Q: How does a nanobody grip a helical surface where acidic side chains sit among small hydrophobic patches? The target is the chromosomal replication initiator DnaA C-terminal domain-containing protein from Adlercreutzia equolifaciens.

Target sequence: MEFAERCDIADAIVGAVGERFGVRPEEMMDHQQEASMVSARQVAIYLCVEFAQLSPCEVGEQFDCDCLNVLHSVSAVELHLREDKEFAQTIGGLIGELRTEYGVPLRIVQ

Starting nanobody: QVQLVESGGGLVQAGGSLRLSCAASGSTSDIWRMGWYRQAPGKQRELVAAIRSKGLIVYADSVKGRFTLSRDNAKNTVYLQMNSLKPEDTAVYYCNVRANGEYWGQGTQVTVSS

Here is the predicted structure of the unmutated complex.
């Protein structure tokens, strides 16, 4: 899958996360210090790394942050998924929606 | 709701140029992505180029170096400058806007004769 198609998937993820969390995509993609937007941004970053087939540095370019920030966001979301059943259900629903409505390739579950 | 007005398609000889434009009107304050897709006969619709509100631009590999996407923020308008056109660029070109929802133009035919 070429880079442009992977970026198109990333944009679909950003749109879906923005809708689910009630956050405007452009605000989520900017480097922001507002706590209410940080969770949605971290989820969008996580889903882009996991399902858009972009490297952490490529995702960082999409979200105007460095690779380390992307890796920290992934770790933060992974921890949250393990600790919060309702959060995991929300993310699971979002993944299902992305697979069904946008044809987003899903990773094989380990 | 967003409405889209496309223009600039037509018939051109190989090696020629065309410029497509797409003007968005209506509820434009939430637009965060604008771009162009194309669909050739018997093929699936594919992304050609897209620009985000922060100005990041992505191009399909098949058009890199030949096509240039630009945006006039004041007019909520994107332009696709298509140079060095090839017969394989023949398709219906669709403007696409993402805002609060996704919006598509009616499509404009581009035909490149050999």
């Amino acid at each position: 899958m070429e880079f442009a198609e992977r970026c198109d998937i990333a944009d679909a993820i950003v749109g879906a996360v923005g809708e689910r969390f009630g956050v405007r995509p452009e605000e989520m993609m900017d480097h922001q210090q507002e706590a209410s937007m940080v969770s949605a941004r971290q989820v969008a970053i996580y889903l882009c790394v996991e399902f858009a087939q972009l490297s952490p540095c490529e995702v960082g370019e999409q979200f105007d942050c460095d690779c380390l920030n992307v890796l920290h966001s992934v770790s933060a979301v992974e921890l949250h998924l393990r600790e919060d059943k309702e959060f995991a259900q929300t993310i699971g629903g979002l993944i299902g929606e992305l697979r069904t409505e946008y044809g987003v390739p899903l990773r094989i579950v380990q | 709701q967003v409405q889209l007005v496309e223009s600039g398609g037509g018939l051109v000889q190989a090696g020629g140029s065309l410029r497509l434009s797409c003007a968005a009107s209506g509820s434009t304050s939430d637009i965060w992505r604008m771009g162009w897709y194309r669909q050739a006969p018997g093929k699936q619709r594919e992304l050609v180029a897209a620009i985000r509100s922060k100005g990041l631009i992505v191009y399909a590999d098949s058009v890199k170096g030949r096509f240039t996407l630009s945006r006039d923020n004041a007019k909520n308008t994107v332009y696709l400058q298509m140079n060095s056109l090839k017969p394989e660029d023949t398709a219906v070109y669709y403007c696409n806007v993402r805002a609060n929802g996704e919006y598509w133009g009616q499509g404009t035919q581009v035909t490149v004769s050999s």

A: At the start, binder R33, R52 and R98 form salt bridges at target D8 and D11, while binder W32 and V58 pack nearby. Numbering is sequential along each chain, with no antibody scheme. Every structure and change in binding here is computed, not measured.

Q: If we make S53T/L56K/R98W/N100S, do we lose affinity?

A: No, we are predicted to gain it. In CDR3, W98 trades arginine's salt bridge with target D8 for packing against target D11 and A12. In CDR2, T53 settles against target E26, and K56 replaces leucine's packing on target Q62 with a hydrogen bond to the backbone of target E61. Binder position 100 makes no lasting contact either way. Burying a broad ring may help, but no single swap can take the credit. All four enter the running best.

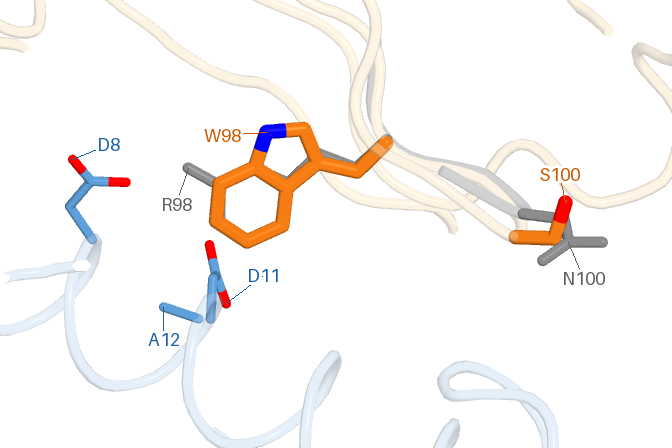
R98W and N100S with target D8, D11 and A12, showing old side chains in gray, new ones in orange and target residues in blue. These views use one predicted model apiece and draw its polar contacts as dashes; the discussion ignores those that don't recur across predictions.

Q: With K54L, is binding tightened or loosened?

A: Greatly loosened, by the look of the prediction. Binder K54 in CDR2 pairs with target D30 and D64, which uncharged leucine cannot do. The candidate has no reliable bound structure, so blaming those lost bridges is tentative.

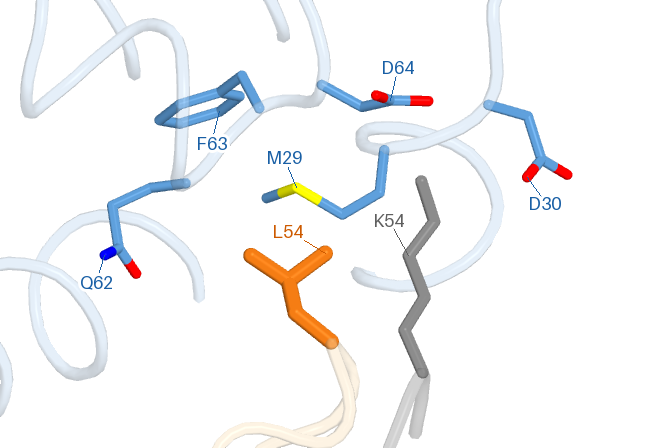
K54L with target M29, D30 and D64.

Q: Is D30Q/R52Q bad news for binding?

A: Yes, predicted binding suffers badly, and no trustworthy complex emerges. Binder D30 in CDR1 normally bridges to target R24, while binder R52 in CDR2 bridges to target D11 and hydrogen-bonds to target Q62. Glutamine removes both charges, and either loss could matter.

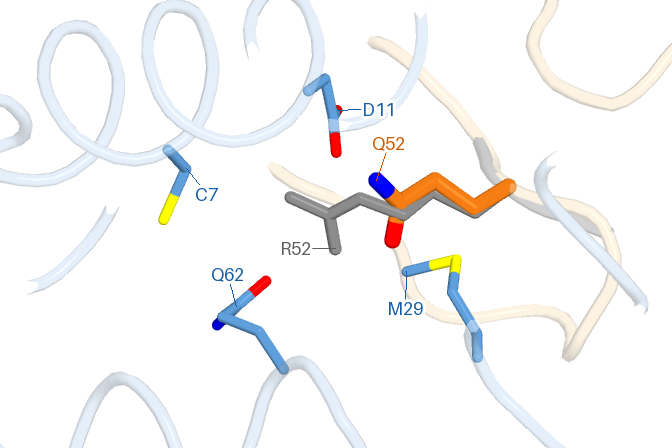
R52Q, overlaid on the earlier pose, with target D11, M29 and Q62.

Q: If we make V58M, do we lose affinity?

A: Yes, computed affinity falls. This CDR2 valine rests against target A4 and C7, whereas methionine keeps only C7. Binder T53 and W98 also lose their packing, suggesting that the longer side chain shifts the wider interface.

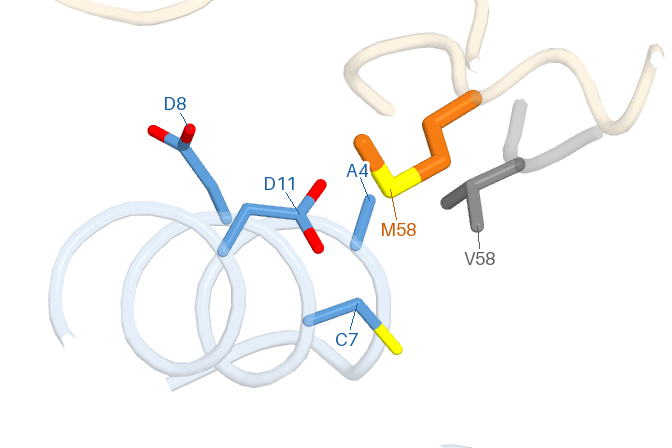
V58M with target A4, C7, D8 and D11.

Q: Does S29N/R52Y/T53S/Y59W tighten or loosen binding?

A: It loosens predicted binding sharply, leaving the nanobody's placement uncertain. Binder S29 and Y59 only graze the target in the running best. Tyrosine cannot reproduce R52's bridge to target D11, a plausible cause, though trimming T53 beside target E26 or either other swap may contribute.

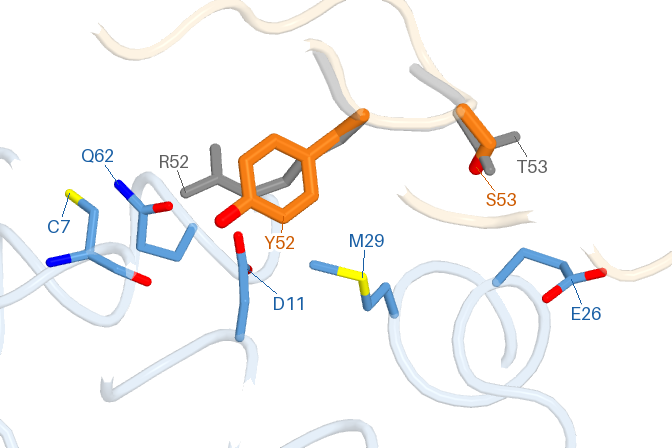
R52Y and T53S, overlaid on the earlier pose, with target D11, E26 and Q62.

Q: Is R52Q/K56R bad news?

A: Yes, very bad for modelled binding, with no dependable structure to inspect. Binder position 56, by the backbone of target E61, stays positive, while position 52 loses the charge facing target D11. That makes R52Q the likelier culprit, without isolating it.

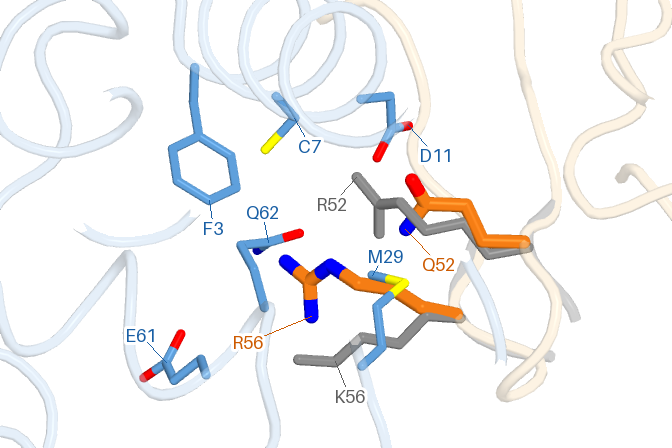
R52Q and K56R, overlaid on the earlier pose, with target D11, E61 and Q62.

Q: Do we lose affinity with S29R/K54L/K56S/W98F?

A: Yes, predicted affinity falls steeply. Leucine cannot keep K54's bridges to target D30 and D64, serine has less reach toward target E61, and phenylalanine offers target D11 and A12 a smaller ring. Without a credible bound arrangement, these explanations remain guesses.

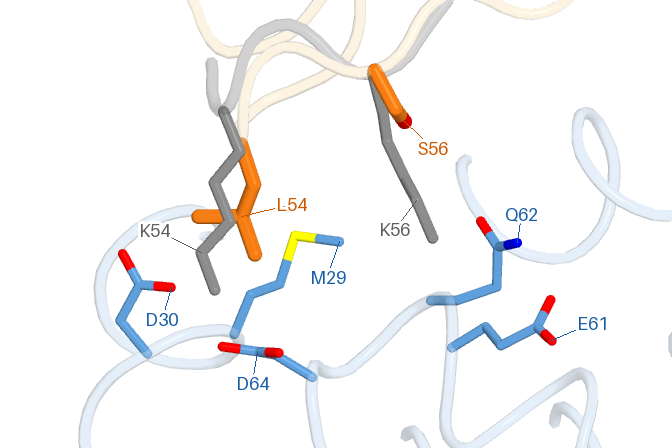
K54L and K56S, overlaid on the earlier pose, with target D30, E61 and D64.

Q: With E102Q, is binding tightened or loosened?

A: Seemingly neither, as modelled. This CDR3 glutamate only brushes target Y102, and glutamine makes no persistent contact, so little appears to be at stake. The swap is not kept.

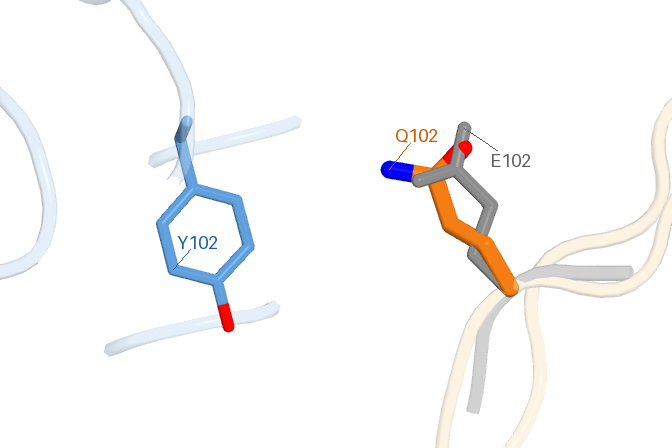
Binder E102Q with target Y102.

Q: Is V58A/Y59F bad news for binding?

A: Yes, predicted binding suffers heavily. Alanine loses valine's packing against target A4 and C7, and binder T53 slips off target E26. Binder position 59 skims target A4 with either ring. Alanine is probably too small here, although Y59F could share the blame.

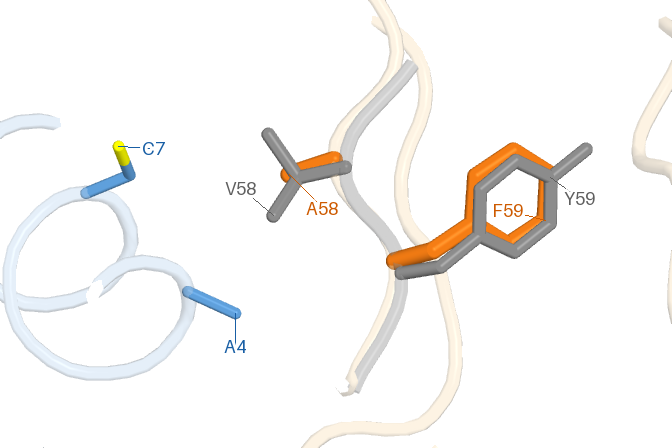
V58A and Y59F with target A4 and C7.

Q: If we make D30T/R33P/R52Y/Y59F, do we lose affinity?

A: Yes, a large loss is predicted, with no convincing complex. The swaps remove the charges that bridge to target R24, D8 and D11. Proline may also distort CDR1, and these effects cannot be separated.

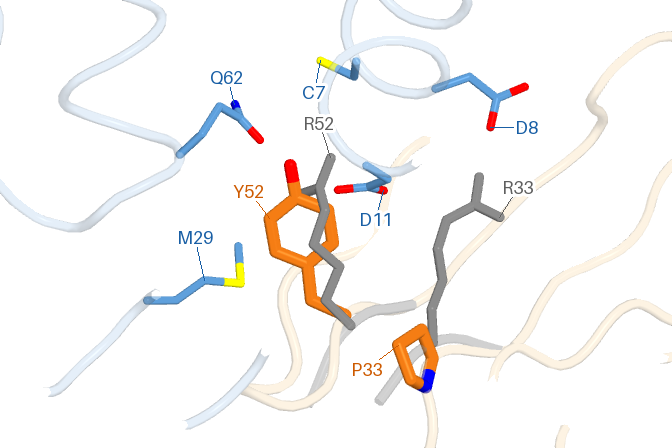
R52Y and R33P, overlaid on the earlier pose, with target D8, D11 and Q62.

Q: Does K56V/Y59H tighten or loosen the grip?

A: It loosens it greatly, in the prediction. Valine's side chain cannot donate lysine's hydrogen bond to the backbone of target E61, and it finds no other steady partner. Histidine, like tyrosine, hardly reaches target A4. Binder D30 and T53 also lose their contacts with target R24 and E26, so the disturbance seems to spread.

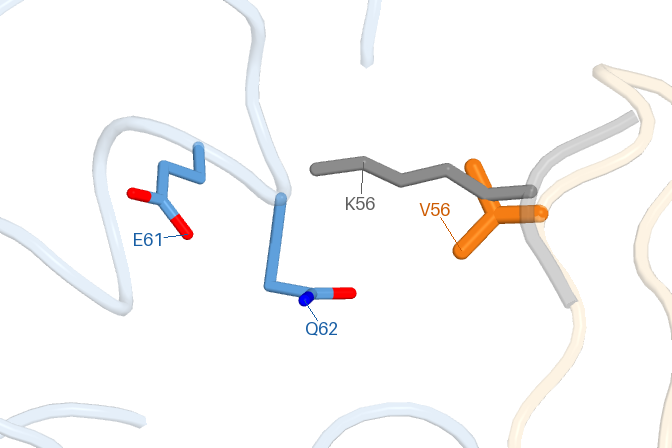
K56V with target E61 and Q62.

Q: Is W32S/R52K/V58R/Y59T bad news?

A: Yes, expected binding drops sharply, and the pose is unresolved. In CDR1, W32 covers target D11, V14, G15 and P25, a patch serine is too small to span. Lysine keeps R52's charge but lacks its flat hydrogen-bonding group, and V58R brings bulk and charge to target A4 and C7. Any of these could hurt.

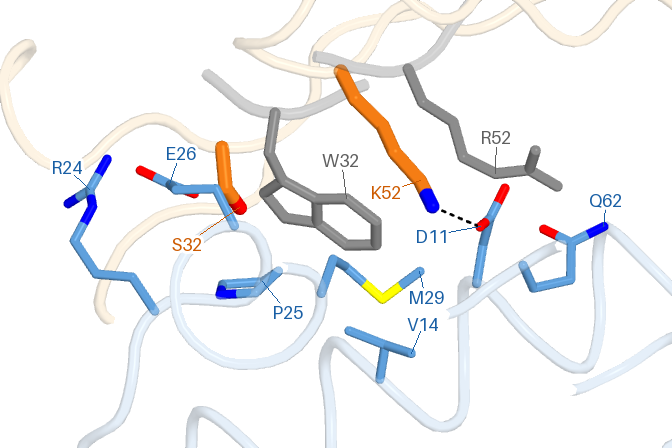
W32S and R52K with target D11, V14, P25 and Q62.

Q: If we make M34R/S100T, do we lose affinity?

A: No, predicted affinity is kept. Neither position, in CDR1 and CDR3 respectively, holds the target before or after. Binder T53 loses its packing against target E26 at little apparent cost. The running best is still the first candidate.

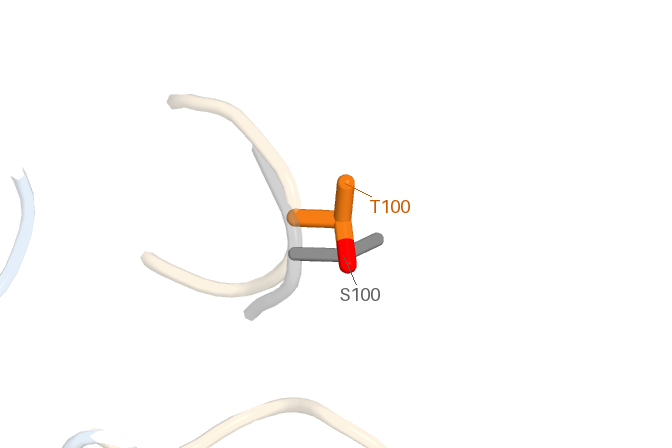
S100T, with no target residue close enough to draw.

Q: With K54L/E102Q, is binding tightened or loosened?

A: Tightened, by the look of the model, and both swaps join the running best. Binder L54 gives up the bridges to target D30 and D64 and lies against hydrophobic target M29, while binder Q102 just grazes target Y102. Binder R52 gains packing with target C7, and binder K56 a hydrogen bond to the backbone of target Q62. Binder D30, W32 and T53 lose contacts with target R24, V14 and E26, respectively.

The interface seems to resettle. Yet K54L alone is predicted to be very harmful and E102Q alone neutral, and the contacts do not explain why the pair helps.

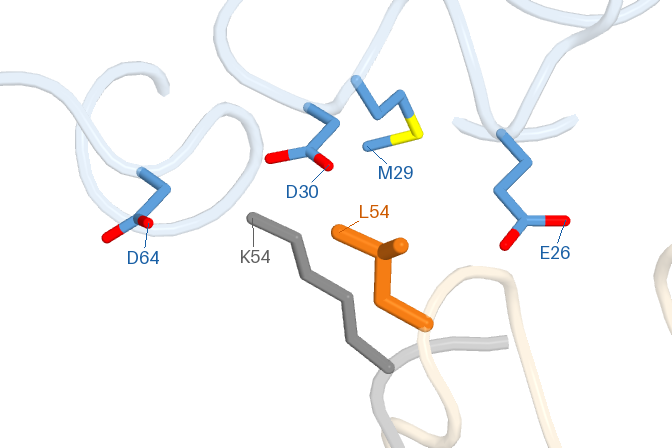
K54L with target E26, M29, D30 and D64.

Q: Is G55D bad news for binding?

A: No, good news: predicted binding rises, and the swap is carried forward. Neither residue at this CDR2 position steadily touches the target. Elsewhere, binder W32 regains target V14, binder L54 reaches target D64, and binder K56 exchanges its hydrogen bond with target Q62 for packing. Replacing flexible glycine may steady the loop, but that is an inference.

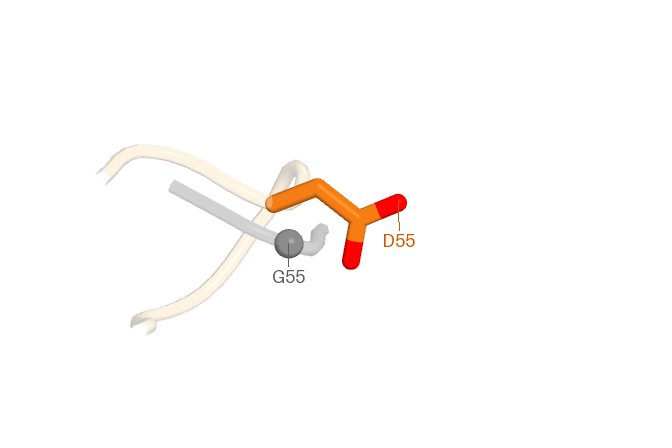
G55D, with no target residue close enough to draw.

Q: Do we lose affinity with T53I/A99I?

A: No, computed affinity holds about level. Binder T53 now rests on target M29, and isoleucine adds target P25 and E26. In CDR3, A99I loses a faint touch on target E19. The extra packing brings no evident net gain, so neither swap is kept.

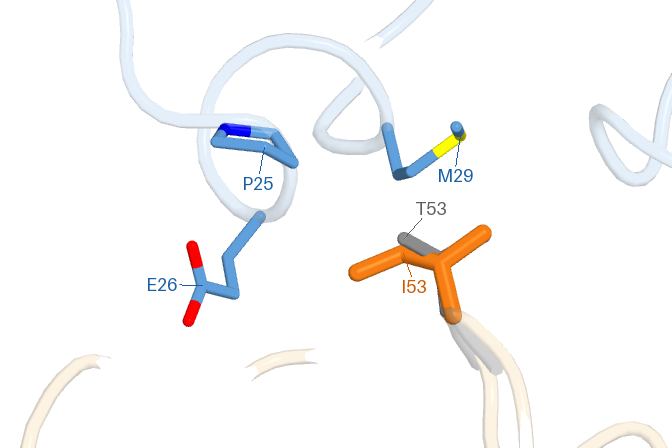
T53I with target P25, E26 and M29.

Q: With R33F/R52Y/L54I/K56Q, is binding tightened or loosened?

A: Much loosened, the prediction suggests, with no reliable placement. Aromatic rings cannot replace the arginines' salt bridges at target D8 and D11. That seems the likeliest cause, though L54I and K56Q also alter side chains that contact target M29 and E61.

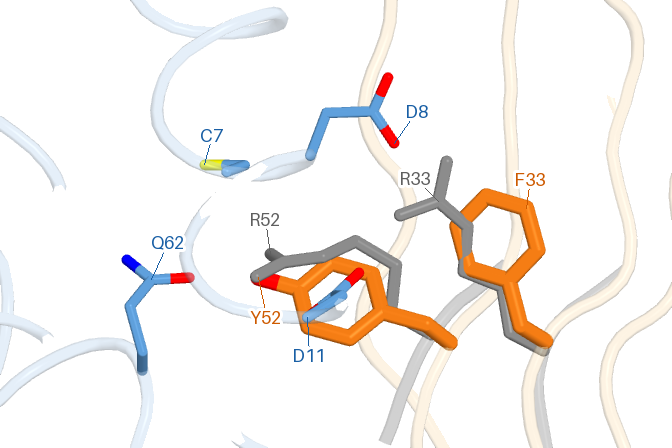
R52Y and R33F, overlaid on the earlier pose, with target D8, D11 and Q62.

Q: Is T53F/L54A/K56E/W98I bad news?

A: Yes, predicted binding suffers severely. Binder A54 loses target M29 and D64, and binder E56 loses target E61 and Q62, perhaps repelled by the acidic surface. Binder I98 keeps target D11 but not A12, while binder W32 and V58 shed contacts too. New packing by binder F53 on target E26 and binder Q102 on target Y102 does not appear to compensate.

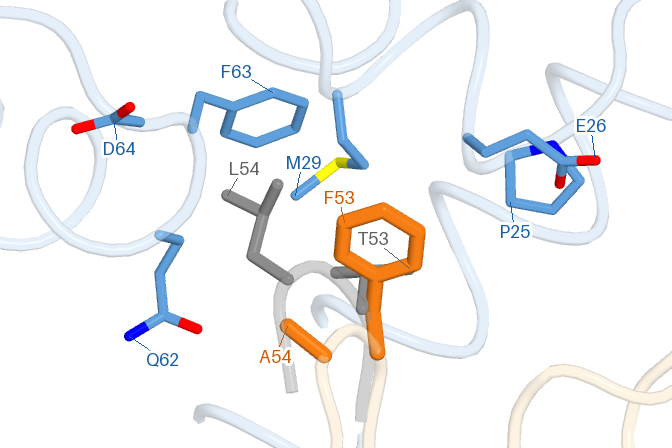
T53F and L54A with target E26, M29 and D64.

Q: Which design comes out best overall?

A: The one carrying S53T/K54L/G55D/L56K/R98W/N100S/E102Q. It is predicted to bind far better than the start, with a confidently modelled interface.

Its sequence: QVQLVESGGGLVQAGGSLRLSCAASGSTSDIWRMGWYRQAPGKQRELVAAIRTLDKIVYADSVKGRFTLSRDNAKNTVYLQMNSLKPEDTAVYYCNVWASGQYWGQGTQVTVSS

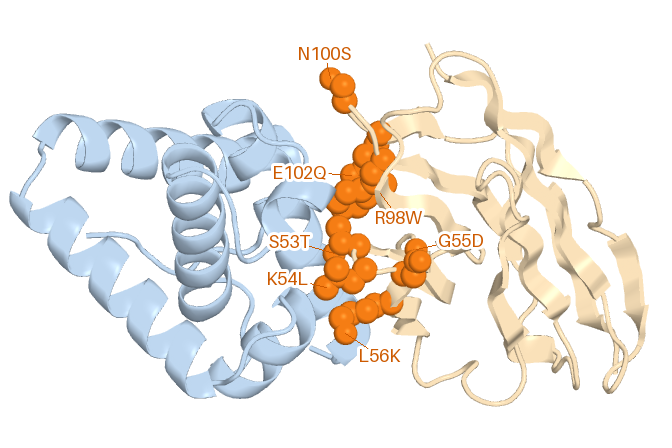
The final complex, with the target pale blue, the binder pale orange and side chains that differ from the start as orange spheres.

Q: What does this target want from a binder?

A: The predictions favor arginines at binder positions 33 and 52, facing the acidic pair of target D8 and D11, with framework Y37 and L47 supporting the contact at target D8. Around them, they favor tryptophan at binder 32 over target V14, G15 and P25, and a compact valine at binder 58 against target A4 and C7. The best design also has tryptophan at 98 over target D11 and A12, and lysine at 56 reaching the backbone of target E61, though these arrive together. Binder L54 against target M29 is favored only alongside binder Q102, and binder D55 seems to help indirectly.

The predictions argue against lengthening or shrinking binder V58, and against short or acidic side chains at binder 56. Every candidate replacing binder W32, R33 or R52 is predicted to fare far worse, always alongside other swaps, so the cautious choice is to keep that ring and both arginines.